# Nanobody design against a Bacteroidota C40 family peptidase

Target, the C40 family peptidase: MLNHRLLTFLESWYGTRYRYGGIDSTGIDCSAFVQSFLVTLYGVMLPRTSQEQFTQCRKIKKSALQEGDLVFFRTQRKKAVSHVGVYLRNNKFAHASTSSGVMISDLDESYYSARFAGAGRYRMENESSR

Starting nanobody (numbered sequentially along the chain): QVKLEESGGGLVQAGGSLRLSCAASGRTSSINMMGWFRQTPGKERELVAAIWWSGGIAHYADSVKGRFTISRDNAKSTVYLQMNSLKPEDTAVYYCAATLYGYSGLYWGPGTQVTVSS

All structures and binding effects here were computed, so they are informed guesses rather than measurements.

## 1. N32Y, S54I, T99L

Together, N32Y, S54I and T99L probably cost a great deal of predicted affinity. In the starting template, the binder's N32 hydrogen-bonded to target Q35 and lay against R48, while S54 grazed target I23 and T99 rested on M45. With all three side chains enlarged, no reliable complex emerged, and the cause could not be assigned.

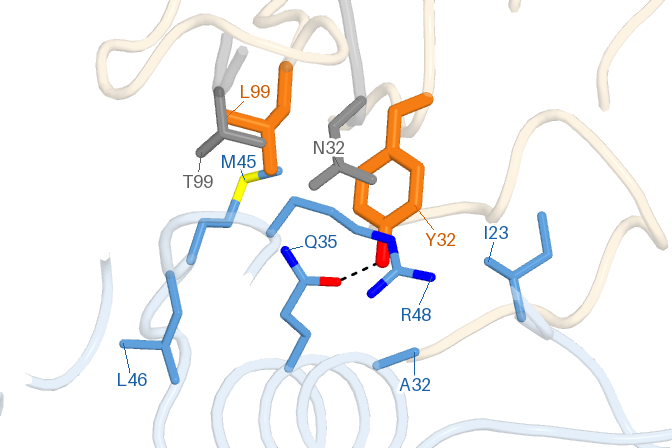
N32Y and T99L near target Q35, M45 and R48, with old side chains gray, new ones orange and target residues blue. These views use one predicted model apiece and draw its polar contacts as dashes; the text follows the consensus of the predictions, so the two can differ.

## 2. Y101T

The Y101T mutation enhanced predicted affinity and was carried forward. In CDR3, the tyrosine had leaned on target R48 and T49, whereas threonine only brushed R48. The contacts did not explain the gain, though they suggested that a large ring was unnecessary here.

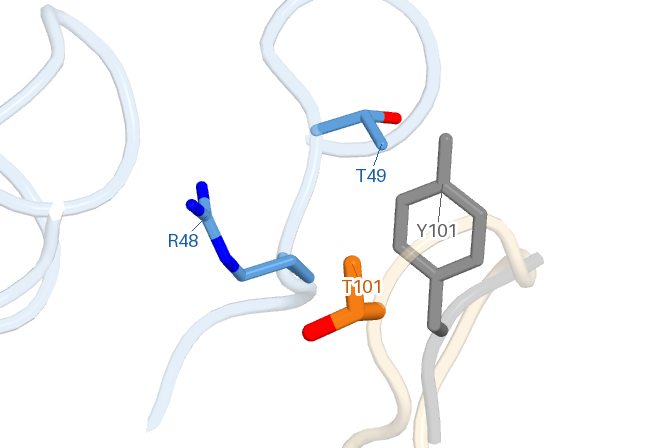
Y101T beside target R48 and T49.

## 3. I57R

Relative to the template, I57R raised predicted affinity and was kept. The CDR2 isoleucine had no consistent partner in the template. Arginine lay against target W13 and hydrogen-bonded to S36 and the backbone of I23. Its length and hydrogen-bond donors probably let it reach both an aromatic surface and nearby oxygens.

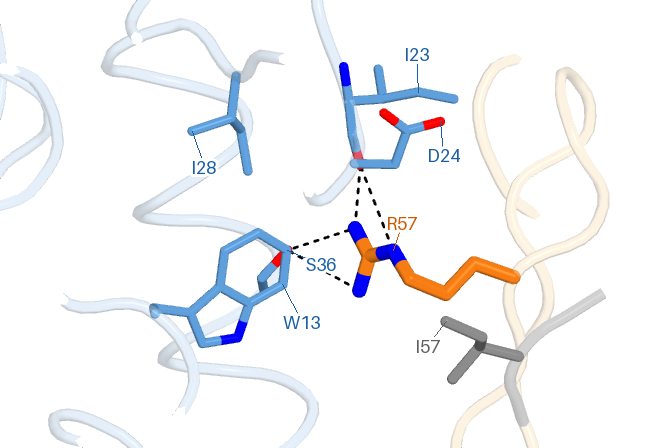
I57R with target W13, I23, D24 and S36.

## 4. G102N, Y103L, S104G

With G102N, Y103L and S104G in place, predicted binding stayed about level, and the template was unchanged. Binder residues 102 and 103 lost their backbone hydrogen bonds to target E52, and T101 eased away from R48. The new G104, however, formed its own backbone bond to E52, which may have compensated.

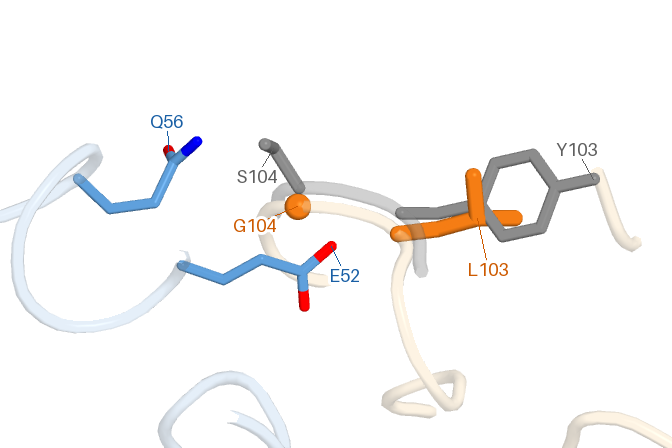
S104G and Y103L near target E52 and Q56.

## 5. N32Y, G102L, S104N

Modelled binding after N32Y, G102L and S104N moved sharply downward, with no trustworthy binding mode. In the template, binder N32 bonded to target Q35, the G102 backbone bonded to E52, and S104 skimmed Q56. N32Y had now appeared twice in such variants, making it a suspect without isolating it.

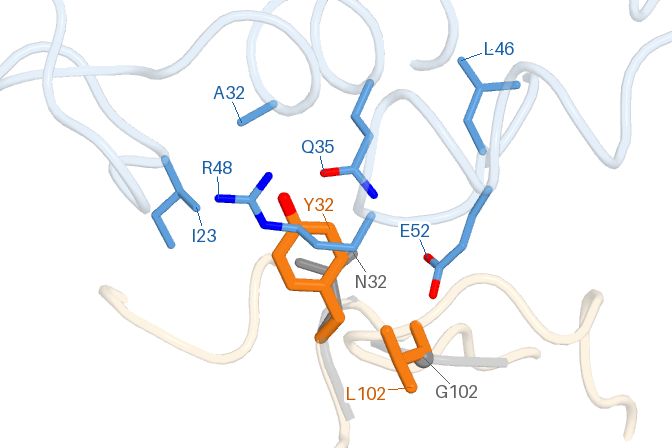
N32Y and G102L laid onto the earlier design's pose, with target Q35, R48 and E52.

## 6. S54A, T101Q, Y103P

S54A, T101Q and Y103P probably brought a gain in predicted affinity, and all three entered the template. Binder A54 grazed target I23 as serine had, while Q101 touched R48 more lightly than threonine. P103, lacking an amide hydrogen, kept only faint contact with E52 in place of a backbone bond. Binder K65 also approached the like-charged target R5. None of this explained the gain; proline may have steadied CDR3, but no mutation could be credited alone.

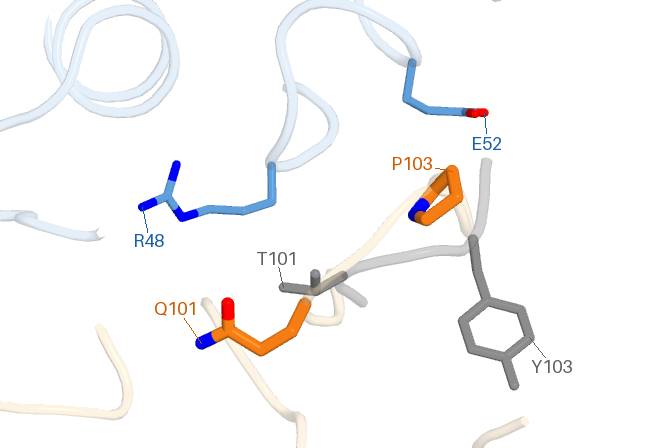
T101Q and Y103P beside target R48 and E52.

## 7. P103H

The P103H mutation reduced predicted affinity and was dropped. Proline had just reached target E52, while histidine found no lasting partner, although binder H59 settled closer against target T40. Since proline made so little contact, its value plausibly lay in restraining the loop.

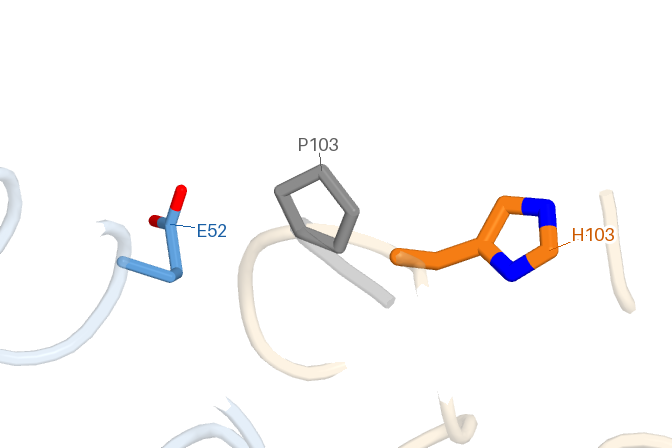
P103H near target E52.

## 8. R57Y, G105E, L106I

Against the template, R57Y, G105E and L106I greatly lowered predicted affinity. Binder Y57 rested on target D24, giving up arginine's contacts with W13, I23 and S36. E105 brought a negative charge near target E52, and residue 106 shifted from target M45 to L46. Binder M33 and T99 closed in on M45, but the variant was discarded. Any of the three mutations could have contributed.

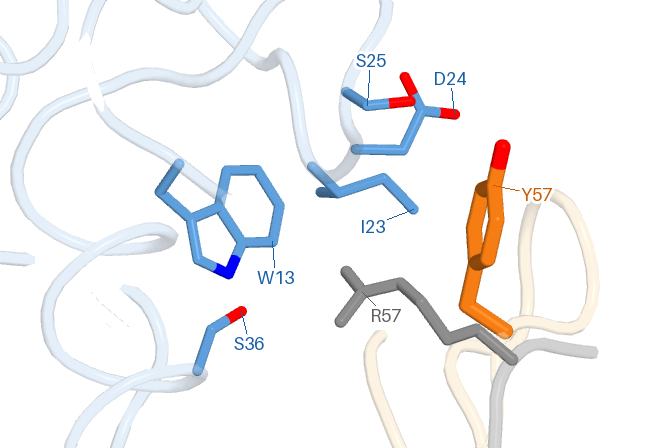
R57Y with target W13, I23, D24 and S36.

## 9. R57I, T99R, Q101S

With R57I, T99R and Q101S in place, predicted binding fell steeply, so the template stood. Binder I57 lay against target D24, and S101 brushed E52 instead of R48. Where T99 had made only light contact, R99 pressed against target M45, L46 and P47 and bonded to the M45 backbone. Undoing the earlier I57R gain probably accounted for part of the loss.

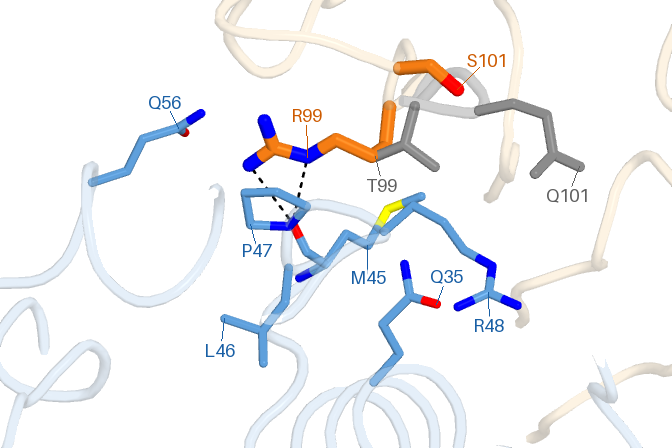
T99R and Q101S with target M45, L46, P47 and R48.

## 10. G35S, R57Y, L106V

Modelled binding after G35S, R57Y and L106V moved downward, and none was kept. Binder S35 met target M45 more fully than glycine had, and V106 preserved leucine's contact there. However, Y57 had no stable partner, and binder H59 lost both its contact with target V39 and its hydrogen bond to T40. The weakened CDR2 contacts were a plausible cause.

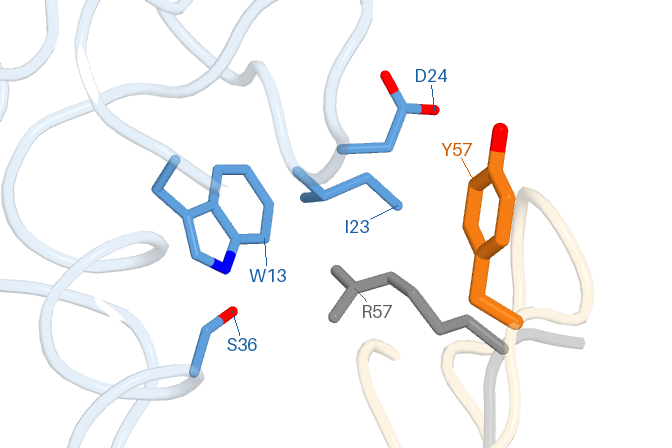
R57Y near target W13, I23 and S36.

## 11. T99L

T99L alone probably caused a large loss of predicted affinity, leaving no dependable complex. Threonine had sat lightly against target Q35, M45 and L46, apparently with little room for a longer side chain. This mutation might therefore have been enough to explain variant 1.

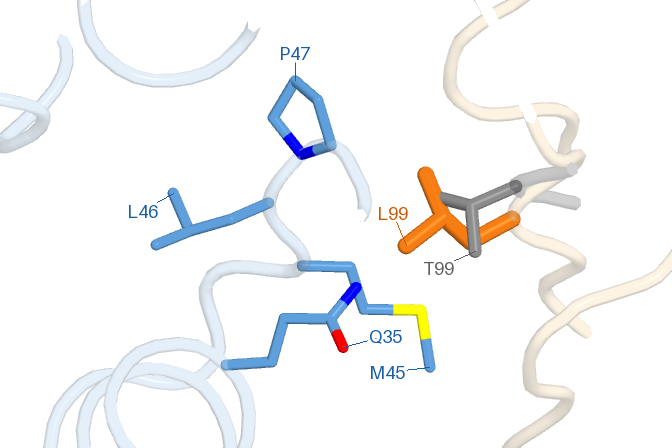
T99L with target Q35, M45, L46 and P47.

## 12. T99I

The T99I mutation reduced predicted affinity, though less severely than T99L, and was not kept. Isoleucine sat more firmly against target M45 and L46 than threonine, while binder M33 moved from target V39 to M45. Isoleucine shares threonine's branching near the backbone, which may have preserved the pose, but extra bulk or the missing hydroxyl seemed costly.

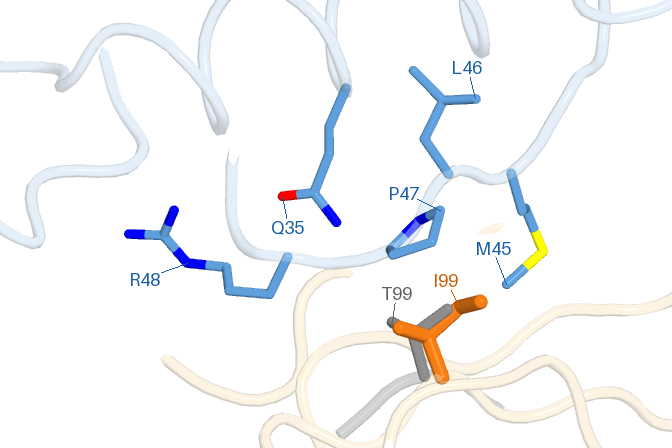
T99I with target Q35, M45 and L46.

## 13. N32S, R57H, L106P

Compared with the template, N32S, R57H and L106P drastically lowered predicted affinity, and no convincing pose remained. The mutations replaced three binder contacts at once: N32 with target Q35 and R48, R57 with W13, I23 and S36, and L106 with M45. The shorter side chains may have fallen short of these partners, but their effects could not be separated.

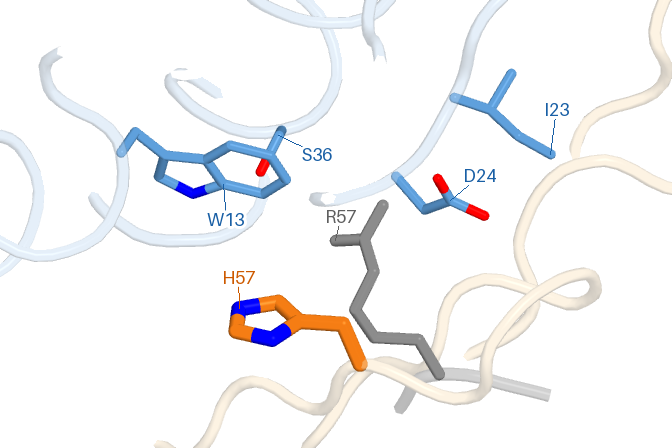
R57H with target W13, I23 and S36.

## 14. S104M

With S104M in place, predicted binding fell, and serine was retained. Serine had only skimmed target E52, whereas methionine spread across E52, T55 and Q56. Binder K65 also left the like-charged target R5. These changes did not readily explain the loss, although a hydrophobic side chain may have suited this polar patch poorly.

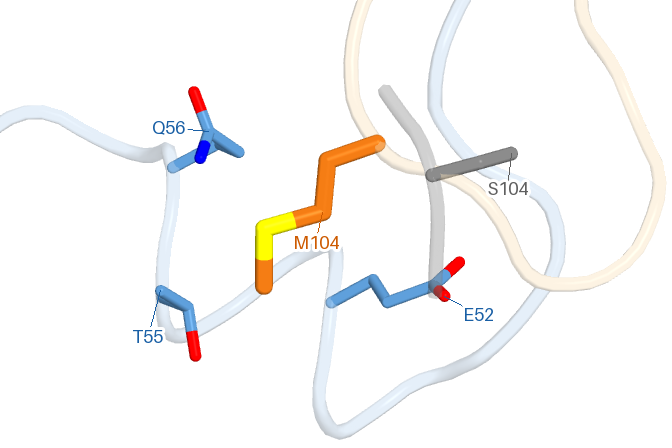
S104M with target E52, T55 and Q56.

## 15. N32L, G35D, T99R

Modelled binding after N32L, G35D and T99R moved far downward, without a credible complex. Binder L32 could not reproduce asparagine's side-chain bond to target Q35. D35 introduced a charge where glycine had grazed the hydrophobic target M45, and R99 added bulk beside the same residue. Each was a plausible liability.

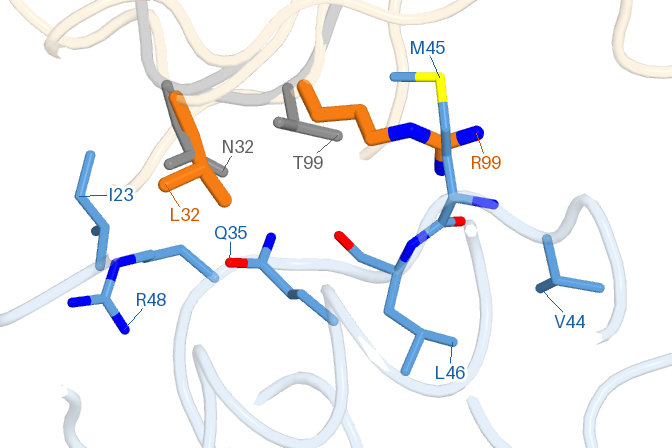
T99R and N32L laid onto the earlier design's pose, with target Q35, M45, L46 and R48.

## What the predictions favored

The best design was variant 6, carrying S54A, I57R, T101Q and Y103P. It had a confidently modelled interface and far better predicted binding than the start.

Final sequence: QVKLEESGGGLVQAGGSLRLSCAASGRTSSINMMGWFRQTPGKERELVAAIWWAGGRAHYADSVKGRFTISRDNAKSTVYLQMNSLKPEDTAVYYCAATLQGPSGLYWGPGTQVTVSS

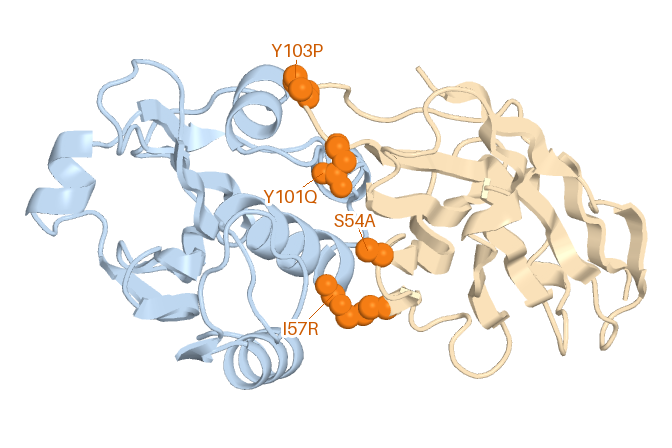
The final complex, with the target pale blue, the binder pale orange and side chains that differ from the start as orange spheres.

The predictions favored arginine at binder position 57, reaching target W13, I23 and S36. Nearby, the aromatic W52 covered target I23, Q35 and S36, and H59 met V39 and bonded to T40. The hydrophobic M33, F37, L47 and L106 covered target V39, G43 and M45. Of these supporting residues, only L106 was varied, and never alone. The small amide of N32, bonded to target Q35, appeared worth keeping, although every mutation there came with others.

In CDR3, the predictions favored threonine at 99, a polar residue smaller than tyrosine at 101, proline over histidine at 103, and serine over methionine at 104. They argued against replacing R57, enlarging residue 99 beside target M45, or placing hydrophobic bulk at 104 against target E52, T55 and Q56.